Refining an antibody Fv against a Clostridium PqqD family chaperone

The target is a lasso peptide biosynthesis PqqD family chaperone from Clostridium.

Target sequence: MVSKLISLDSIVSQKEDVDVTELNKEKIMMDLDKGKYFMLNETGSAIWDTINEPKSVSEIIESIIKEYDIDRETCESTVLEYLEKLRHEEIVFIN

Starting heavy and light chains, each numbered sequentially: VH: EVQLVESGGGLVQPGGSLRLSCAASGFTNRLGAMHWVRKAPGKGLEWVARINLLLGVPRYADSVKGRFTISADTSKNTAYLQMNSLRAEDTAVYYCSRMEYYGGPRLQYWGQGTLVTVSS VL: DIQMTQSPSSLSASVGDRVTITCRASQDIGDELAWYQEKPGKAPKLLIYSADTLQSGVPSRFSGSRSGTDFTLTISSLQPEDFATYYCQQSFSVPRTFGQGTKVEIK

Here is the predicted structure of the unmutated complex.
């Protein structure tokens, strides 16, 4: 089966046991159980912070638009693209 | 050649404090996590806390959150458990255990334990 | 918190018996389950991790399996050194939780 496409109604949640530390608005992240680590740039860090509890993609976009000077179309494409990357790394889950 | 040695246990009154140490040797790297697991008299094993040895990020069981602090000094290959506001139910043998970064999510290495008794 | 329910709480068996211990998770934890052996006065010893992977140095009479959220530890032919208490532990989420334990006693 092909993975379900992420839509504005999709609910996004963080993997619980991911260790995170922050430096200059970027994040260093580590999944101890899988032995993986990676970094989030400022954009990814902002998105990650909005999903501290399960949220719809539309709610994530509204939170980002309120804080940054970005048009909605650009925000939507950026958020969706970034969420696909996070899902691929298995540190967020999409329902 | 891997060895973990706990120390710092003893008898303390309720409300008191103790600091446990776990000295590690024989490991090839300083990655992974150090865990504390306890066994109270007549009860089973209980996970208490762990610390990410690279990032320094701690995690705690709800029963100890706010009272216990886990830390590590990677230059000395030693982890610590600072236990404050101790209660009778904290009485247990405390084990440290090492989770290796590349070994998957398993507690392979264990110390011999140190006894903490919280009693009036 | 994820609850791990072991059964039985205790059992009596003879040397040579096949022993089966089960552990049920309160939610899906994938394969993130380990089995530990504990003897009085000694630290726990890892037997099985990732549900069915035998730890190096552990005798092949020990095996693990998974069916959904049900996990099983099997000792194919019990030996004198196997009389101990056995615990499952999930590593899927924090806090990591152990089952209540299963004491295996000599009959």
């Amino acid at each position: 089966m092909v993975s379900k496409l992420i839509s504005l109604d999709s609910i996004v949640s963080q993997k619980e046991d991911v260790d995170v530390t922050e430096l200059n608005k970027e994040k260093i992240m580590m999944d101890l159980d899988k032995g993986k680590y990676f970094m989030l740039n400022e954009t990814g860090s902002a998105i990650w912070d909005t999903i501290n509890e399960p949220k719809s993609v539309s709610e994530i976009i509204e939170s980002i638009i309120k804080e940054y000077d970005i048009d909605r179309e650009t925000c939507e494409s950026t958020v969706l693209e970034y969420l696909e990357k996070l899902r691929h790394e298995e540190i967020v889950f999409i329902n | 050649e891997v060895q973990l040695v706990e120390s710092g246990g003893g008898l303390v009154q309720p409300g008191g404090s103790l600091r446990l140490s776990c000295a590690a040797s024989g490991f090839t790297n300083r990655l992974g996590a150090m865990h504390w697991v306890r066994k109270a008299p007549g009860k089973g094993l209980e996970w208490v806390a762990r610390i990410n040895l690279l990032l320094g990020v701690p995690r705690y069981a709800d029963s100890v959150k706010g009272r216990f602090t886990i830390s590590a000094d990677t230059s000395k290959n030693t982890a610590y458990l600072q236990m404050n506001s101790l209660r009778a139910e904290d009485t247990a043998v405390y084990y440290c255990s090492r989770m290796e970064y590349y070994g998957g999510p398993r507690l392979q290495y264990w110390g011999q334990g140190t006894l903490v008794t919280v009693s009036s | 918190d994820i609850q791990m329910t072991q059964s039985p709480s205790s059992l009596s068996a003879s040397v040579g018996d096949r022993v089966t211990i089960t552990c049920r998770a309160s939610q899906d934890i994938g394969d993130e389950l380990a089995w530990y052996q504990e003897k009085p006065g000694k630290a726990p010893k890892l037997l099985i991790y990732s549900a069915d992977t035998l730890q190096s140095g552990v005798p092949s009479r020990f095996s693990g399996s998974r069916s959904g959220t049900d996990f099983t530890l099997t000792i194919s032919s019990l030996q004198p050194e196997d009389f101990a208490t056995y615990y499952c532990q999930q590593s899927f989420s924090v806090p990591r939780t152990f089952g209540q334990g299963t004491k295996v006693e000599i009959k």

All structures and binding effects described here are computed, not measured.

1. Put simply, heavy R59G is predicted to make the starting design stick to the target far less tightly. In CDR-H2, the arginine forms salt bridges with target D17 and D19 and a hydrogen bond to the backbone of target V18. Glycine has no side chain to do either job, and the candidate cannot be placed reliably on the target. Losing a positive charge beside these acids is a likely cause. The starting sequence remains the working design.

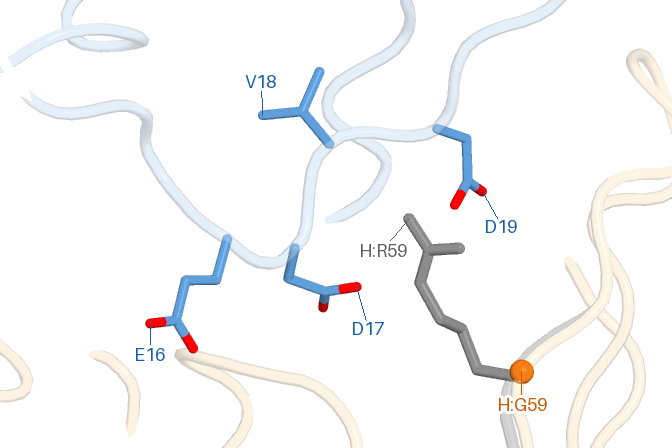
Heavy R59G beside target E16, D17, V18 and D19, with the old side chain in gray, the new residue in orange and the target in blue. Each close-up shows one of several predicted models, with close polar atoms joined by dashes; some don't hold up in repeat predictions, and the text doesn't count them.

2. The predicted effect of heavy L54N with light S93N on binding is strongly negative. Heavy L54, in CDR-H2, rests against target M30, while light S93, in CDR-L3, only grazes target E16. No trustworthy binding geometry emerges for the candidate. A polar amide may be a poor partner for methionine, but the light change could also contribute. Neither is kept.

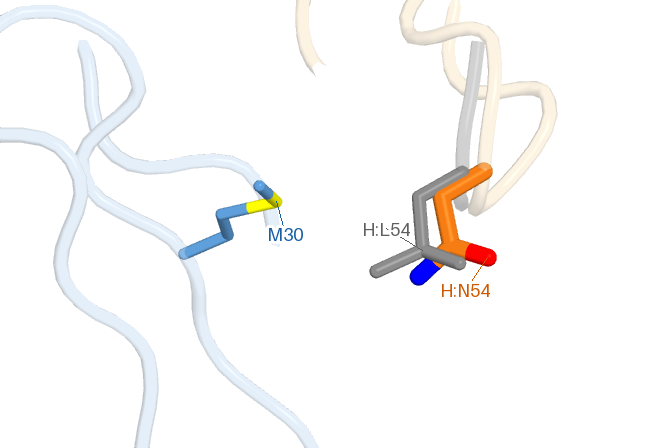
Heavy L54N near target M30, with the candidate laid onto the working design's pose.

3. Introducing heavy N52H, heavy Y101H and light V94N sharply decreases predicted affinity. Heavy N52 hydrogen-bonds to target D19 and touches target L32. Heavy Y101, in CDR-H3, lies against target M30 and G35 and hydrogen-bonds to the latter's backbone, while light V94 contacts target D17. The new complex is too uncertain to show which disturbance matters most, and all three changes are dropped.

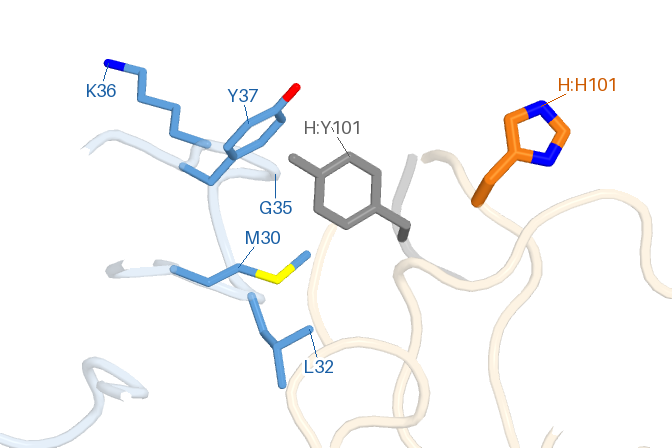
Heavy Y101H overlaid on the working design's pose, among target M30, L32, G35, K36 and Y37.

4. Heavy Y102G: predicted binding improves over the working design. This CDR-H3 tyrosine has no stable contact with the target, whereas the glycine makes a backbone-to-backbone hydrogen bond with target L32. Neighboring heavy Y101 also gains contact with that leucine. Glycine allows backbone angles that other residues resist, which may let the loop settle against the target. The change joins the working design.

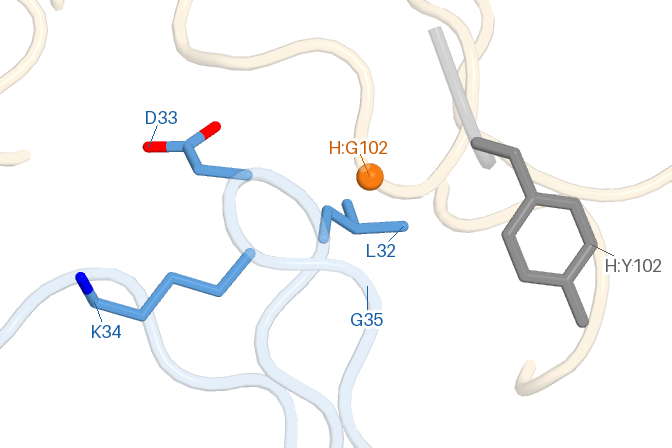
Heavy Y102G beside target L32, D33, K34 and G35.

5. Following heavy G32A, heavy L55Y and light F92W, the antibody is expected to bind much less tightly. Heavy G32 in CDR-H1 and light F92 in CDR-L3 only brush target L32 and D17, respectively, while heavy L55 in CDR-H2 nestles against target D19, T21 and M30. Every replacement is larger, so crowding is plausible, but there is no dependable model of the complex to confirm it. The candidate is set aside.

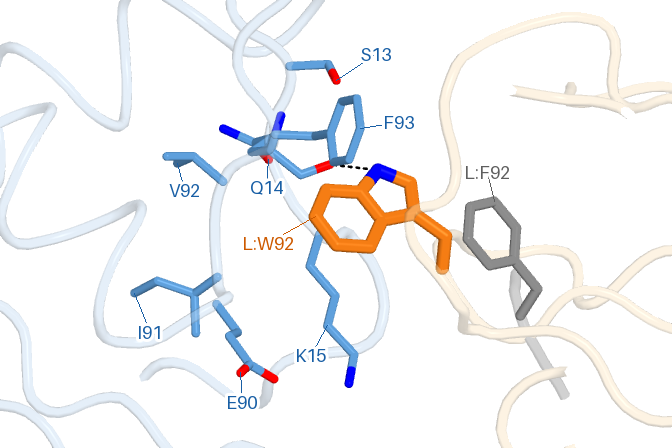
Light F92W with target S13, Q14, K15 and E90 through F93.

6. After light T53N, the antibody is predicted to hold the target about as tightly as the working design does. Neither threonine nor asparagine makes a lasting target contact from this CDR-L2 position, which probably explains the indifference. The threonine stays.

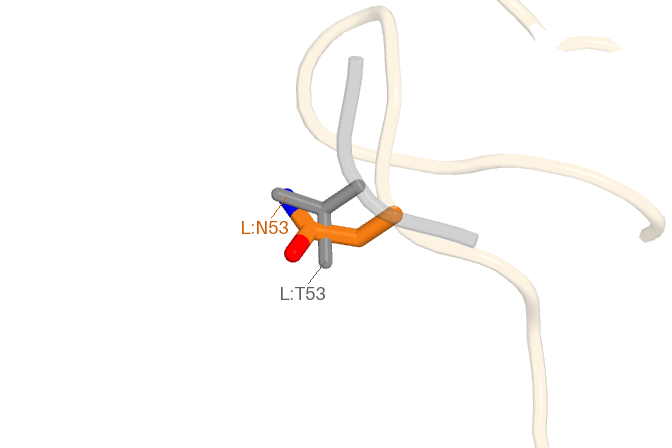
Light T53N, with no target residue close enough to be drawn.

7. Put simply, heavy N52D, V57E and Y101F together make the modelled binding far weaker. Heavy N52 and V57 both contact target D19, so the replacements would put negative charges next to an acid. Phenylalanine also lacks the hydroxyl available to heavy Y101 for its hydrogen bonds to the backbone of target G35 and K36. Repulsion is a reasonable suspect, although the candidate finds no convincing position on the target from which to judge. None of the changes carries forward.

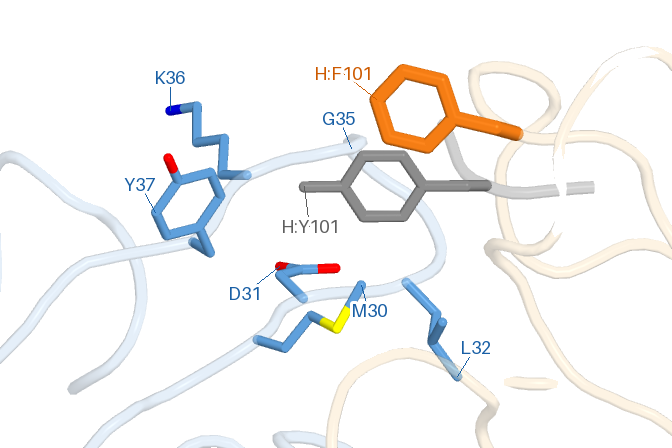
Heavy Y101F superimposed on the working design's pose, near target M30 through L32 and G35 through Y37.

8. The computed effect of heavy L55A on binding is negative. Leucine spans target D19, T21 and M30, but alanine reaches only target T21. Heavy Y101 also loses its hydrogen bond to the backbone of target G35. This patch of target strands seems to need a side chain large enough to cover it, and the working design keeps leucine.

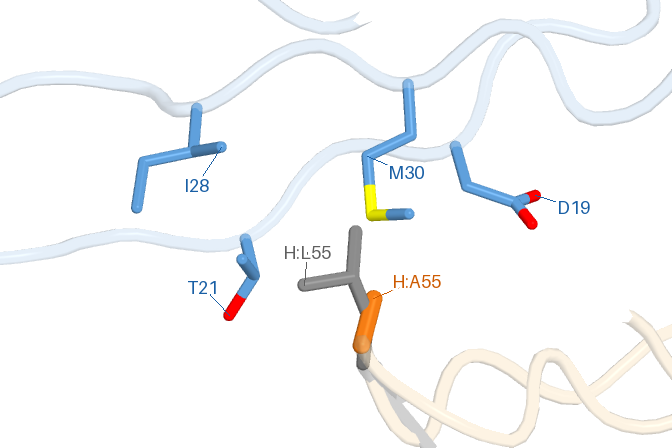
Heavy L55A beside target D19, T21, I28 and M30.

9. Introducing heavy Y101F alone leaves predicted affinity about unchanged. The hydrogen bonds to the backbone of target G35 and K36 disappear, but the ring still lies against target M30, L32, G35 and K36 and now meets target Y37. Heavy N52 loses contact with target L32. The hydroxyl appears dispensable, which points to one or both acidic changes as the trouble in candidate 7. With no gain, tyrosine is retained.

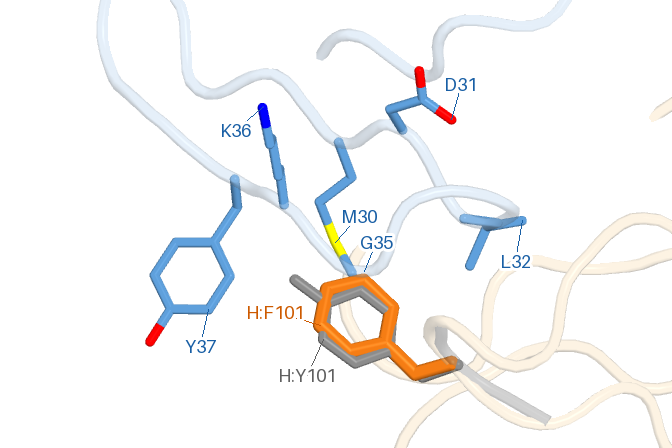
Heavy Y101F among target M30, D31, L32, G35, K36 and Y37.

10. Heavy Y101L with heavy G104D: predicted binding deteriorates relative to the working design. Leucine still contacts target M30, L32 and G35, but gives up target K36 and the tyrosine's hydrogen bonds. Further along CDR-H3, aspartate preserves the glycine's backbone hydrogen bond with target D33 while bringing a negative charge near that acid. The lost ring, the added charge or both could be responsible. Both changes are discarded.

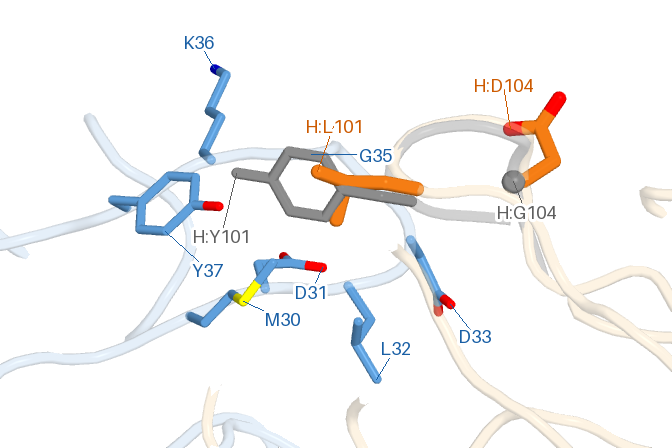
Heavy Y101L and G104D with target M30 through D33 and G35 through Y37.

11. Following light E32D and V94Y, the antibody is expected to bind about as tightly as the working design. Shortening the CDR-L1 glutamate ends its close approach to the similarly charged target D33, and the tyrosine leans on target D17, which valine only skims. Heavy L55 also gains contact with target I28. However, salt bridges vanish between heavy R50 and target D17, and between light R96 and target D33. The gains and losses may cancel, and neither change is adopted.

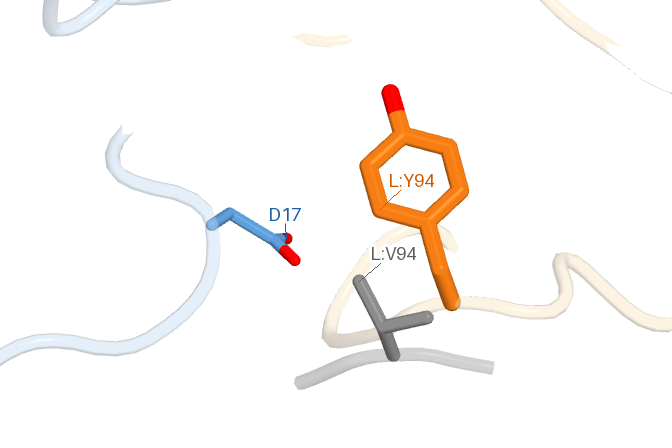
Light V94Y beside target D17.

12. After heavy V57I and light R96K, the antibody is predicted to hold the target more tightly than the working design does. The larger isoleucine maintains contact with target D19. In CDR-L3, lysine forms a salt bridge with target D17, whereas arginine pairs with target D33. Heavy M99 now touches target D33, and heavy R59 loses its hydrogen bond to the backbone of target V18. These contacts do not clearly explain the gain or assign it to either change. Both enter the working design.

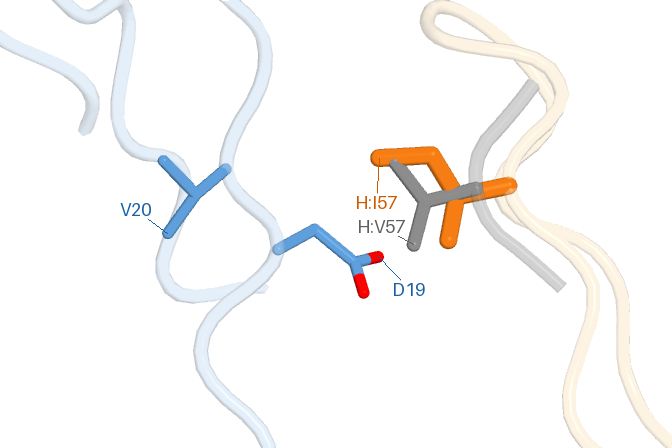
Heavy V57I beside target D19 and V20.

13. Put simply, heavy M99Q with light E32K and F92N is predicted to make the antibody stick more tightly. In CDR-H3, glutamine trades methionine's packing against target L32 and D33 for a hydrogen bond to that aspartate. Light K32 turns a like-charge encounter with target D33 into a salt bridge, although it lies near the positive target K15. Light N92 only grazes target E16 and D17, where phenylalanine rests on the glutamate. Elsewhere, heavy I57 gains target V20, while heavy N52 and light S93 lose packing against target L32 and E16, respectively. Better partners for target D33 plausibly drive the improvement, though no change is tested alone. All three carry forward.

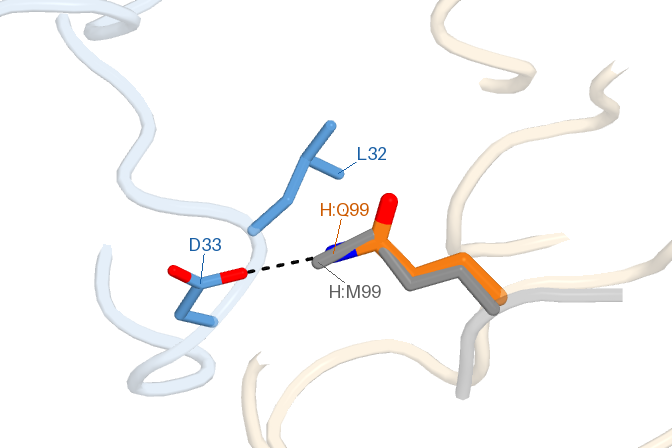
Heavy M99Q beside target L32 and D33.

14. The predicted effect of heavy L54F on binding is neutral. Phenylalanine sits against target M30 as leucine does and picks up no new partner. Either nonpolar side chain seems adequate beside the methionine, so the working design retains leucine.

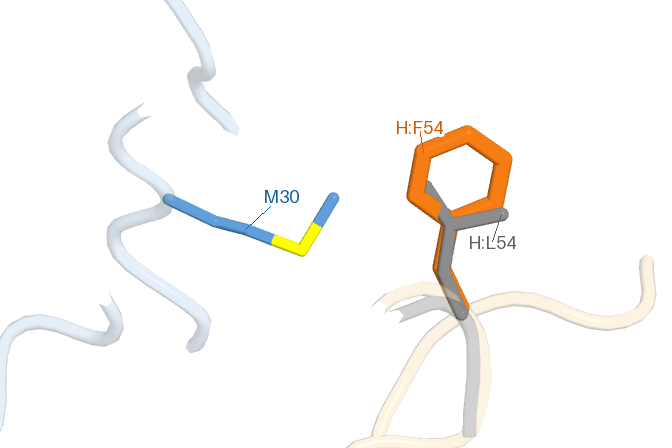
Heavy L54F beside target M30.

15. Introducing heavy R50Q and L55Y decreases predicted affinity. In CDR-H2, glutamine forfeits arginine's salt bridges with target D17 and D19 and makes no consistent contact of its own. Tyrosine keeps target T21 and M30 but exchanges target D19 for I28. Heavy R59 regains its hydrogen bond to the backbone of target V18, and heavy Q99 touches target L32. The lost salt bridges are the likelier cost, but tyrosine, also present in candidate 5, may share the blame. Neither change is kept.

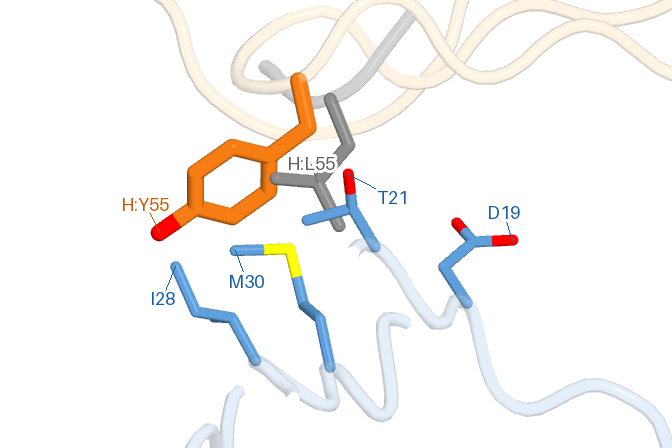
Heavy L55Y among target D19, T21, I28 and M30.

The best design overall is candidate 13, which carries heavy V57I, M99Q and Y102G with light E32K, F92N and R96K. It is predicted to bind far better than the starting design, with moderate confidence in the modelled interface.

Final sequence: VH: EVQLVESGGGLVQPGGSLRLSCAASGFTNRLGAMHWVRKAPGKGLEWVARINLLLGIPRYADSVKGRFTISADTSKNTAYLQMNSLRAEDTAVYYCSRQEYGGGPRLQYWGQGTLVTVSS VL: DIQMTQSPSSLSASVGDRVTITCRASQDIGDKLAWYQEKPGKAPKLLIYSADTLQSGVPSRFSGSRSGTDFTLTISSLQPEDFATYYCQQSNSVPKTFGQGTKVEIK

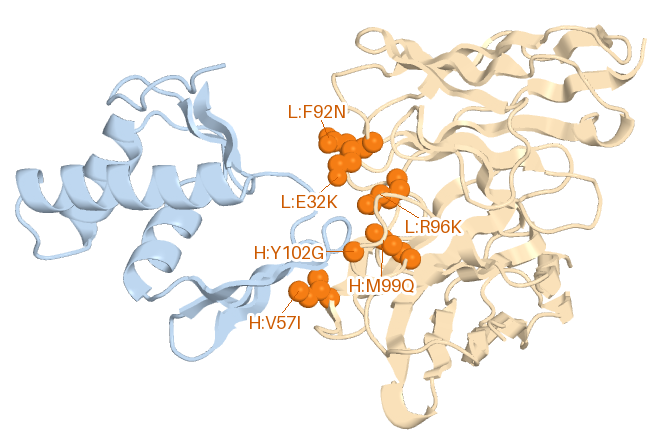
The whole final complex, with the target in pale blue, the antibody in pale orange and side chains that differ from the start as orange spheres.

Against this target, the predictions favor positive and polar partners for its exposed acids. Heavy R50 pairs with target D17 and D19, heavy R59 with target D19, and light K96 with target D17. Heavy N52 and light S93 add hydrogen bonds to target D19 and E16, respectively. Target D33, in a separate loop, is met by the charge of light K32 and the amide of heavy Q99.

They also favor nonpolar cover over the target's strands, with heavy L54, L55 and I57 together spanning target D19, V20, T21 and M30. Phenylalanine serves about as well as leucine at heavy 54. At heavy 101, a tyrosine or phenylalanine ring suits the surface around target M30, L32, G35 and K36. Glycines at heavy 102 and 104 supply backbone hydrogen bonds to target L32 and D33.

The predictions argue against replacing heavy R59 with glycine or shrinking heavy L55 to alanine. Less certainly, because the evidence comes from combined changes, they discourage neutralizing heavy R50, making heavy 54 polar, enlarging heavy 55 to tyrosine, removing the ring at heavy 101, or placing acids at heavy 52, 57 or 104, next to the target's own aspartates.